# Shaping a nanobody against a universal stress protein

A phenylalanine on a β-strand, its ring available for packing, marked the site studied here on a universal stress protein from Nitrososphaerota. Around it lay strands, loops and helices bearing both nonpolar and charged side chains.

Target sequence: MLIKFSLVITLIYFLSINYRYYIMEKIKTILVPMDGSKNSFKALTKAIFLAKKCNSSITALFVLHTAFDNPNMIYIPQTQNELKKVEKFLATAKTQVTKNSIKFKKEIVFGHEAKEIIDFAQKGKFDLIVIGARGRGTIKQMLLGSVSNTIVHSSQVPVLVIK

Starting nanobody (VHH) sequence: EVQLVESGGGLVQPGGSLRLSCTASGMISRSFYTGWYRQAPGNQRELAATIYYYGSTKYADSVKGRFTISRDKNTVYLQMNSLKPEDTAVYYCHLLTLSPSFDLLNYWGQGTQVTVSS

Backbone model:
Amino acid sequence: MLIKFSLVITLIYFLSINYRYYIMEKIKTILVPMDGSKNSFKALTKAIFLAKKCNSSITALFVLHTAFDNPNMIYIPQTQNELKKVEKFLATAKTQVTKNSIKFKKEIVFGHEAKEIIDFAQKGKFDLIVIGARGRGTIKQMLLGSVSNTIVHSSQVPVLVIK
Amino acid sequence: EVQLVESGGGLVQPGGSLRLSCTASGMISRSFYTGWYRQAPGNQRELAATIYYYGSTKYADSVKGRFTISRDKNTVYLQMNSLKPEDTAVYYCHLLTLSPSFDLLNYWGQGTQVTVSS
């Protein structure tokens, strides 16, 4: 009985150590799609918590919706104003992440939000996407916004949805 | 300051192929949107093909299945197969990118002539 009990304790301890190593190796890069909403900053807060536990880096991603197939450039002034707002909230995100001693990157890409987030995560070989359940234009009664819903159903990269 | 260097235009017979290239020199953005526009004499400039940062593509209906856009680092290529006289135009490289301070920067190449004629 004592020999079996000691062996079981040793095996549980060994499995616990190996499980921790597996988790740390699996989550090295976390992608946080952000739109500057309170929900996107909730997602960032949870990503920071995970990154501290897993020794991960965080990349914040903003997708700029554009119709740049029109050369008349009529939307560029409005786009520049949006980018100024994005610069501000990404600077806030940088401060929150780096004060926790976590490596931070900010990225901006052009295109359709869900498609670009999925592609960015897969091609960048990210280990985890952490996103808010809802974004700026999402109705409160909905469980998931359209972007989050698409990412959950279509992403091959693991997704953590923050409500 | 970014400069776009286009090459690969010229005269080709109907059914022939050409490969255009556009290389961006200068500061490399973390993200960019780029593509090819074309303008035939007397017409407005129109999109031929575009490629987004991570590889999504969009084509004008008139070139689908014949043209292929691709990118390698700072160079964007347009492979043009099964060329028709209607493809005769000046082809312009277009780059939309961000400065380090998040200023939106819009660049056009000088244009390269493509002529499809028997």

All structures were computed, and the effect of each change was inferred from those models, not measured. Numbering runs sequentially along each chain and follows no antibody scheme.

In the starting model, binder Tyr33, Tyr52, Leu96, Leu98 and Leu104 surrounded that phenylalanine, target Phe110. Binder Tyr54 lay against target Phe120 and Lys123, while binder Phe102 met target Glu87, Leu90, Lys106 and Ile108. A script chose the changes, all in the binder. Each mutant was made from, and compared with, the best design so far, called the working design.

## 1. R30W/Y54W/L98M

In silico, R30W/Y54W/L98M lowered the expected affinity for the target. Binder Arg30 in CDR1 had grazed target Glu107, Tyr54 in CDR2 had rested on target Phe120 and Lys123, and Leu98 in CDR3 had met target Leu83, Ile108 and Phe110. The mutant could not be placed reliably, so its contacts were unknown. The tryptophans may have been too bulky, but no single change could be blamed, and the starting design was retained.

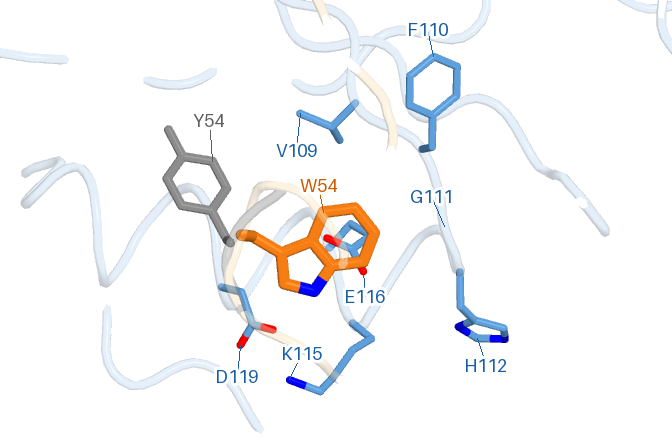
Y54W laid onto the earlier pose, with the old side chain gray, the new one orange, and target residues including Lys115, Glu116 and Asp119 blue. Only one of the repeated predictions is pictured each time, with dashes for its possible hydrogen bonds; the discussion ignores those that don't recur across predictions.

## 2. P100E/S101Q/D103N

Following P100E/S101Q/D103N, predicted binding to the target was enhanced. In CDR3, neither Pro100 nor its replacement held a steady target contact, and position 101 lost a faint touch on target Glu87. Binder Asp103 had hydrogen-bonded to target Gln80, which Asn103 only brushed. These contacts did not explain the gain. The mutant became the working design.

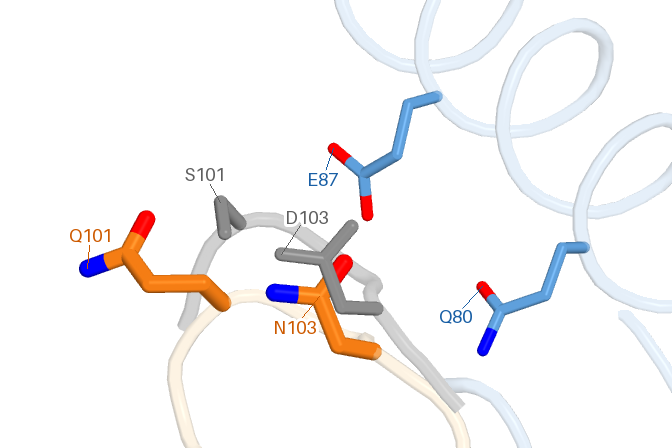
D103N and S101Q beside target Gln80 and Glu87.

## 3. Y52E/L96K

The computed binding outcome for Y52E/L96K was a large loss. In the working design, CDR2 Tyr52 lay against target Gly111 and His112, and CDR3 Leu96 against target Phe68 and Phe110. No dependable pose emerged for the mutant. Both changes put charge where uncharged side chains had packed, and the cost of stripping water from those charges was a plausible cause. Neither was kept.

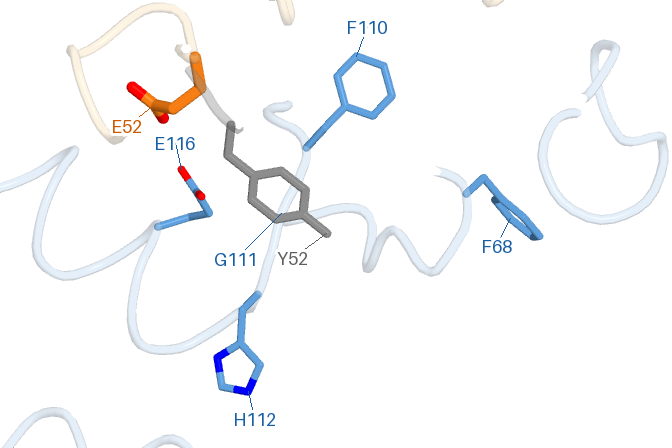
Y52E with target Phe68, Phe110, Gly111, His112 and Glu116.

## 4. Y33A/Y54G

Modelled affinity following Y33A/Y54G decreased sharply relative to the working design. Binder Tyr33 in CDR1 had contacted target Phe68 and Phe110, and binder Tyr54 had covered target Asp119, Phe120 and Lys123 on a helix. Removing both rings probably sacrificed packing in separate parts of the site, although the new complex was too uncertain to show this. The mutant was discarded.

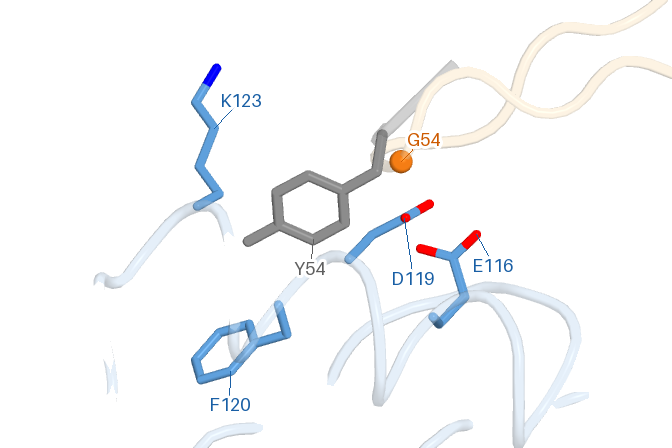
Y54G laid onto the earlier pose, near target Glu116, Asp119, Phe120 and Lys123.

## 5. Y33A/Y54A

In silico, Y33A/Y54A lowered predicted affinity for the target. The same rings were removed, and again the binder had no trustworthy placement. The loss was smaller than with Y33A/Y54G, however, and the two differed only at binder position 54. Alanine may have preserved a little packing or restrained the loop better than glycine. The working design stood.

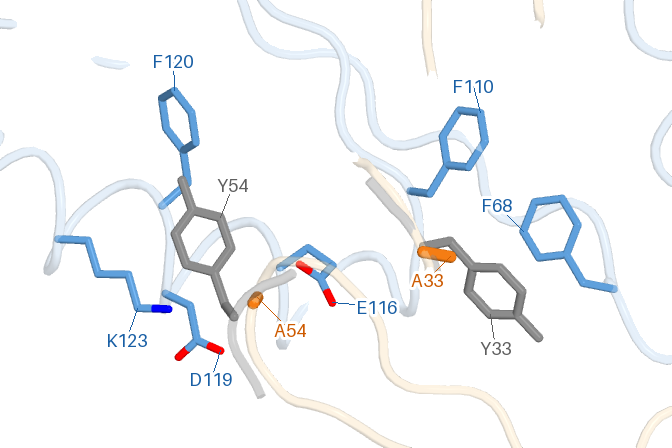
Y54A and Y33A with target residues including Phe68, Phe110, Phe120 and Lys123.

## 6. R30S/Y54H/S56N

Following R30S/Y54H/S56N, computed binding was reduced. Binder Arg30 had only skimmed target Glu107, whereas CDR2 had lain along the helix, with Tyr54 on target Asp119, Phe120 and Lys123 and Ser56 on target Lys115. The smaller, more polar histidine may have covered that surface less well than tyrosine. With simultaneous changes and no secure pose, this remained a guess, and none was carried forward.

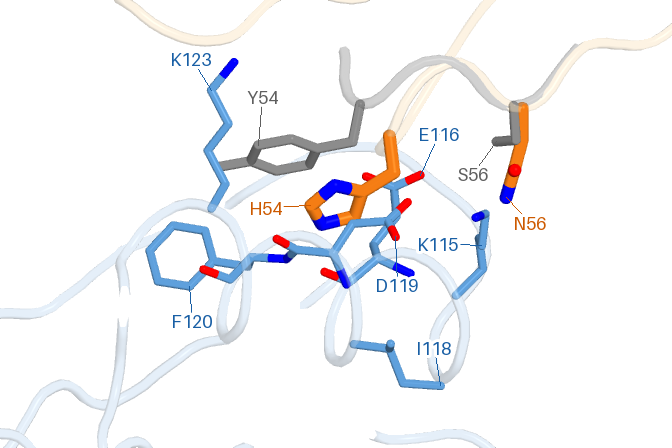
Y54H and S56N laid onto the earlier pose, near target Lys115, Asp119, Phe120 and Lys123.

## 7. Y33F/F102T

Against the working design, the predicted outcome for Y33F/F102T was a heavy loss. Binder Tyr33, which had touched target Phe68 and Phe110, gave up only its hydroxyl. CDR3 Phe102 gave up a whole ring that had reached from helical target Glu87 to target Lys106 and Ile108 on a strand. Threonine was probably too short to span that gap, but the pose was unresolved and a role for the hydroxyl could not be excluded. Both changes were dropped.

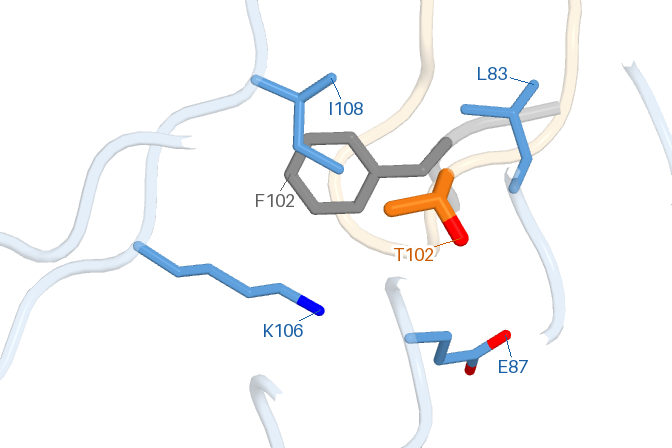
F102T with target Leu83, Glu87, Lys106 and Ile108.

## 8. F32L/T97W

Expected affinity following F32L/T97W decreased greatly. Binder Phe32 in CDR1 and Thr97 in CDR3 had each made only glancing contact with target Phe110, and the mutant gave no reliable structure, so the contacts offered little explanation. A bulky tryptophan between binder Leu96 and Leu98 might have disturbed the loop that presented them. The working design was unchanged.

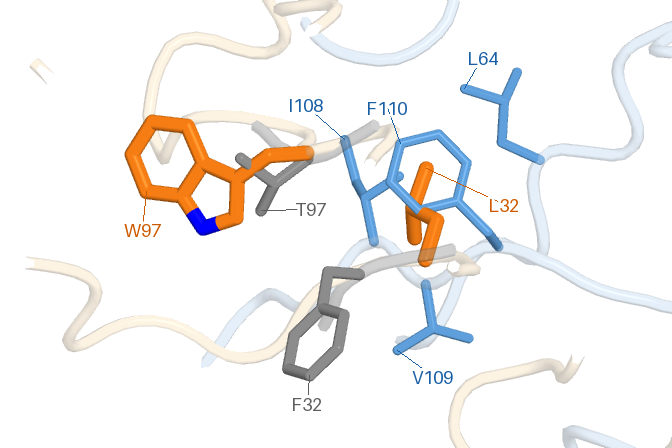
F32L and T97W laid onto the earlier pose, near target Leu64, Ile108, Val109 and Phe110.

## 9. S31W/L98K/L104F

In silico, S31W/L98K/L104F lowered the expected affinity by a wide margin. Binder Ser31 had sat against target Val109, Leu98 against target Leu83, Ile108 and Phe110, and Leu104 against target Ile76, Thr79 and Phe110. The replacements could not be located with confidence. Lysine seemed a poor match for the nonpolar patch facing position 98, and the new rings may have added crowding. The mutant was set aside.

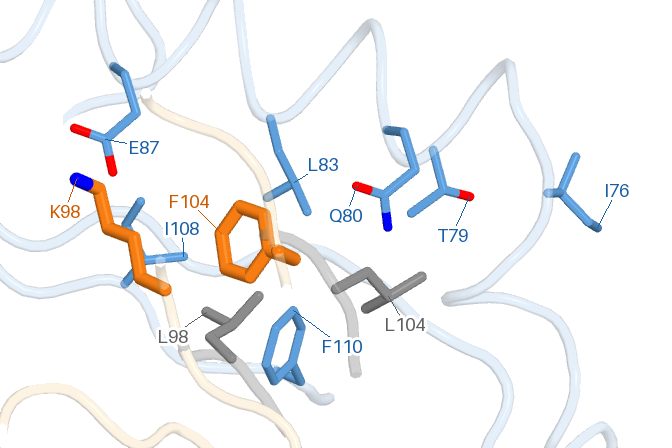
L104F and L98K among target residues including Ile76, Leu83, Ile108 and Phe110.

## 10. R30T/F32L

Following R30T/F32L, predicted binding was strongly reduced. These CDR1 residues had been marginal partners of target Glu107 and Phe110, respectively, and no credible new pose was found. Such light contacts did not account for so large a loss. F32L was shared with mutant 8, but neither mutant tested it alone. The changes were not kept.

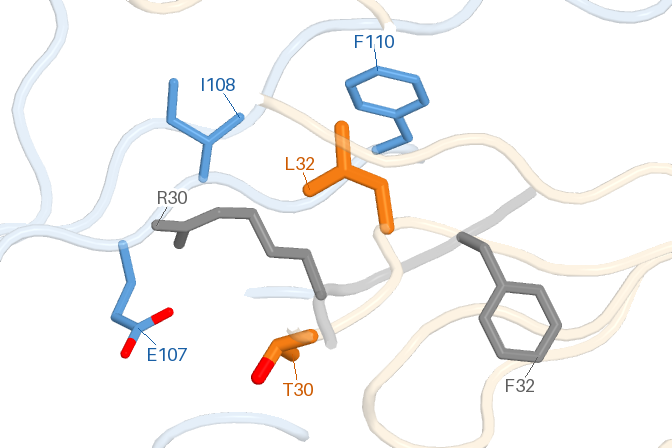
F32L and R30T with target Glu107, Ile108 and Phe110.

## 11. Y52L/Y54W/F102Y

The modelled binding outcome for Y52L/Y54W/F102Y was a loss. Binder position 52 lost the ring that had rested on target Gly111 and His112, and position 54 grew where it had met target Asp119, Phe120 and Lys123. Binder Phe102, which had contacted target Glu87, Lys106 and Ile108, acquired a hydroxyl. The mutant's placement was uncertain, but the result suggested that shape mattered as well as broadly hydrophobic character. The working design stayed.

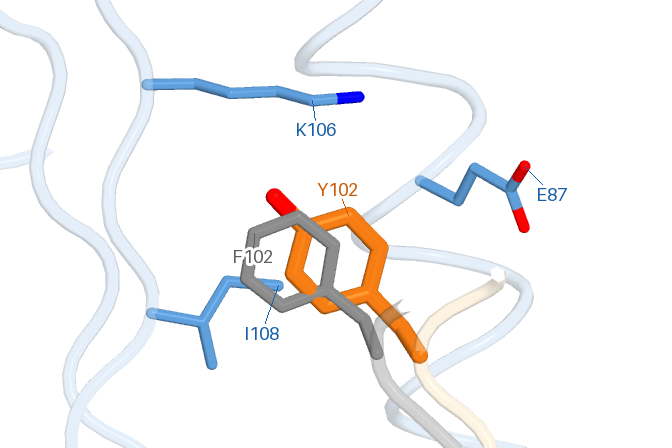
F102Y beside target Glu87, Lys106 and Ile108.

## 12. Y33L/L98V

Predicted affinity following Y33L/L98V increased over the working design. Binder Leu33 kept the tyrosine's contact with target Phe110 but not Phe68, and binder Val98 still reached target Leu83, Ile108 and Phe110. Elsewhere, binder Phe102 gained packing against target Leu90, while framework Arg45 lost its contact with target Pro71.

Smaller nonpolar side chains may have let the loops settle more comfortably around the target's ring, though the credit could not be divided between them. Both entered the working design.

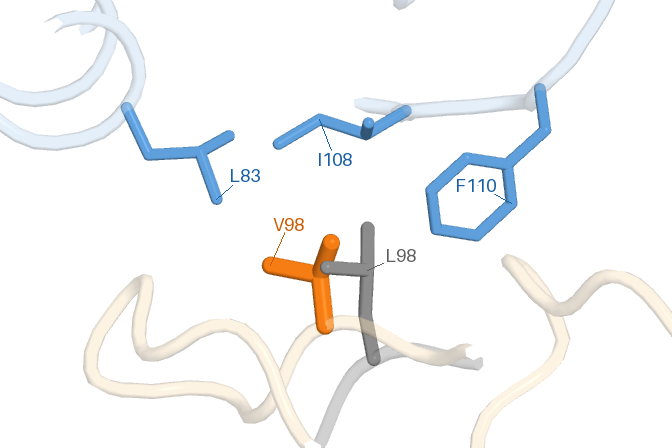
L98V against target Leu83, Ile108 and Phe110.

## 13. R30K/Y54L/V98L

In silico, R30K/Y54L/V98L lowered predicted affinity. Binder Arg30 by then formed a salt bridge with target Glu107, which lysine preserved. Binder Leu54 retained the packing against target Phe120 and Lys123 and the backbone hydrogen bond to the latter, and added target Asp119. Restoring leucine at binder position 98 lost the contact with target Phe110.

Binder Leu104 also left target Ile76, while binder Tyr52 picked up target Phe68. A poorer CDR3 fit was one possible reading, and the missing ring at position 54 another. The mutant was not adopted.

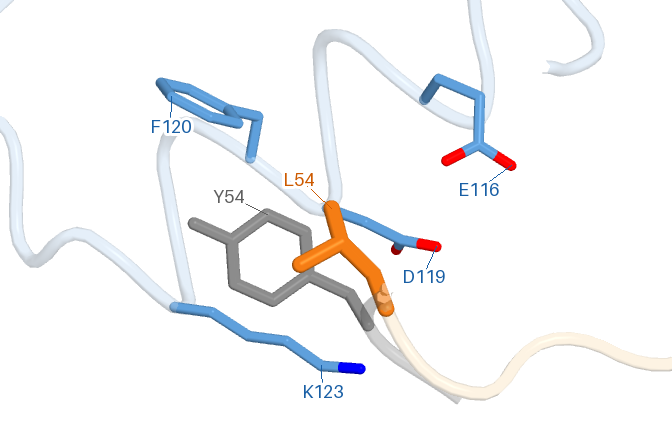
Y54L with target Glu116, Asp119, Phe120 and Lys123.

## 14. S56K/V98R/F102W

Following S56K/V98R/F102W, computed binding was greatly reduced. Binder Ser56 had lightly touched target Lys115, Glu116 and Asp119, and Val98 had occupied the target's nonpolar patch. Binder Phe102 had nestled among target Val86, Glu87, Leu90, Lys106 and Ile108, with a backbone hydrogen bond to target Gln80.

No firm pose remained. Arginine at position 98 probably posed the same problem of buried charge as lysine, and tryptophan may have overfilled the space at 102. All were discarded.

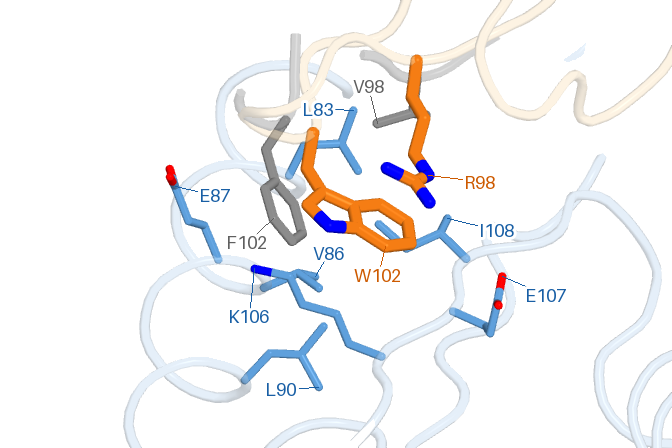
F102W and V98R laid onto the earlier pose, near target Leu83, Val86, Leu90, Ile108 and Phe110.

## 15. R30K/F32L/L96W

Compared with the working design, the predicted outcome for R30K/F32L/L96W was a gain. Binder Trp96 kept the leucine's contact with target Phe110 and extended to target Ile76. Binder Lys30 maintained the salt bridge to target Glu107, despite the nearby like charge of target Lys105. Binder Leu32, like the phenylalanine before it, merely grazed target Phe110.

The binder's framework also made new contacts. Its Tyr37 packed against target Met73 and hydrogen-bonded to the backbone of target Ile74, and its Leu47 formed a backbone-to-backbone hydrogen bond with target Asn72. Meanwhile, binder Leu104 lost target Thr79 and Leu83.

The broad tryptophan ring may have supported this arrangement, but its effect was not isolated. F32L, present in two earlier losses, was evidently acceptable in this company. The mutant became the working design.

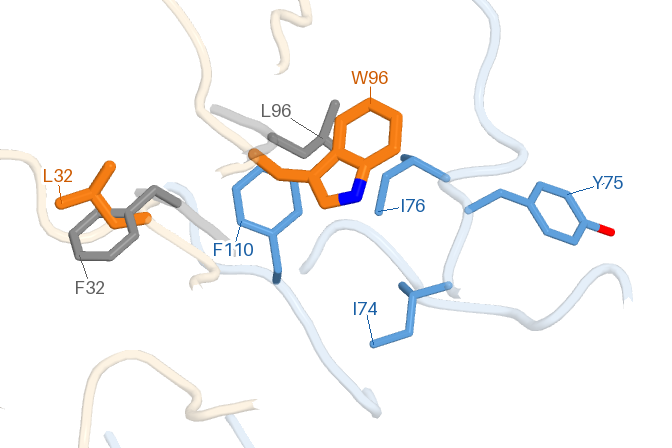
L96W and F32L with target Ile74, Tyr75, Ile76 and Phe110.

## 16. S31G/L32V/W96V

Modelled affinity following S31G/L32V/W96V decreased steeply. Binder positions 31 and 32 made only faint contacts before and after. Binder Val96 still met target Phe110 but exchanged target Ile76 for Ile74, and the newly gained framework contacts with target Asn72, Met73 and Ile74 disappeared.

Fresh packing of binder Leu33 and Tyr52 against target Phe68, and of binder Tyr37 against target Pro71, apparently did not compensate. This fitted a role for the tryptophan's bulk, although glycine might also have loosened CDR1. The changes were rejected.

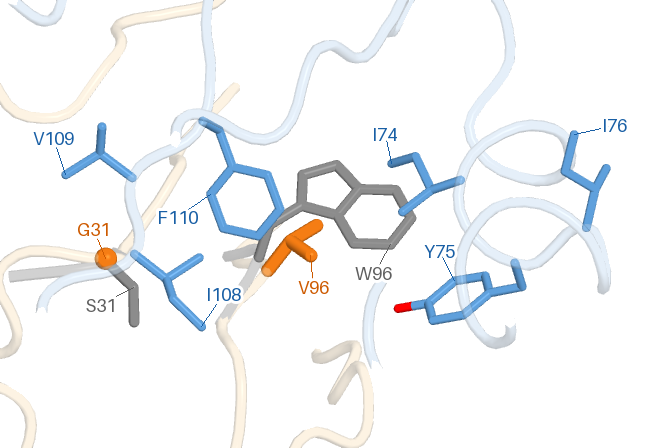
W96V and S31G with target residues including Ile74, Ile76, Ile108 and Phe110.

## The resulting design

Mutant 15 was the best overall, carrying R30K/F32L/Y33L/L96W/L98V/P100E/S101Q/D103N. Its predicted binding was far better than that of the starting design, and its interface was modelled with moderate confidence.

Final sequence: EVQLVESGGGLVQPGGSLRLSCTASGMISKSLLTGWYRQAPGNQRELAATIYYYGSTKYADSVKGRFTISRDKNTVYLQMNSLKPEDTAVYYCHLWTVSEQFNLLNYWGQGTQVTVSS

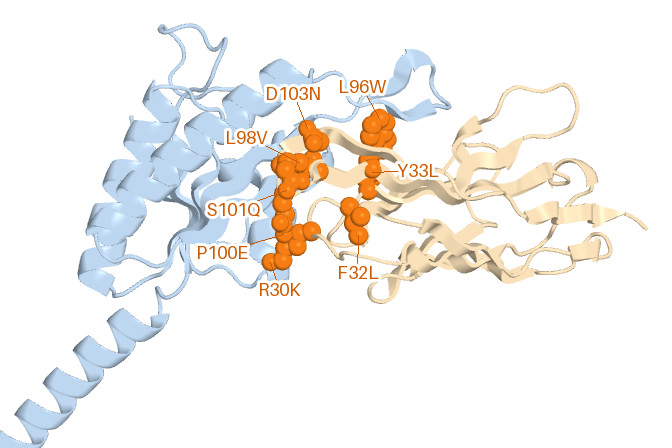
The whole final complex, with the target pale blue, the binder pale orange, and side chains that differ from the start as orange spheres.

## What this target wants from a binder

The predictions favored an uncharged, largely hydrophobic collar around target Phe110 and Ile108. The binder supplied it with leucine at 33 and 104, tyrosine at 52, a compact valine at 98, and a large tryptophan at 96 that also reached target Ile76. Beyond this collar, they favored binder Tyr54 on the helix bearing target Phe120 and Lys123, and binder Phe102 between target Leu90 and Ile108.

Polar contacts completed the preferred model. A positive side chain at binder position 30 paired with target Glu107, binder residues 102 to 104 hydrogen-bonded to target Gln80, and framework Tyr37 and Leu47 engaged the target's backbone at Ile74 and Asn72.

Because changes always came in groups, each preference remained an inference. The predictions disfavored combinations that put charge at binder positions 52, 96 or 98, replaced Tyr54 or Phe102 with either smaller or larger side chains, or shrank Trp96 to valine.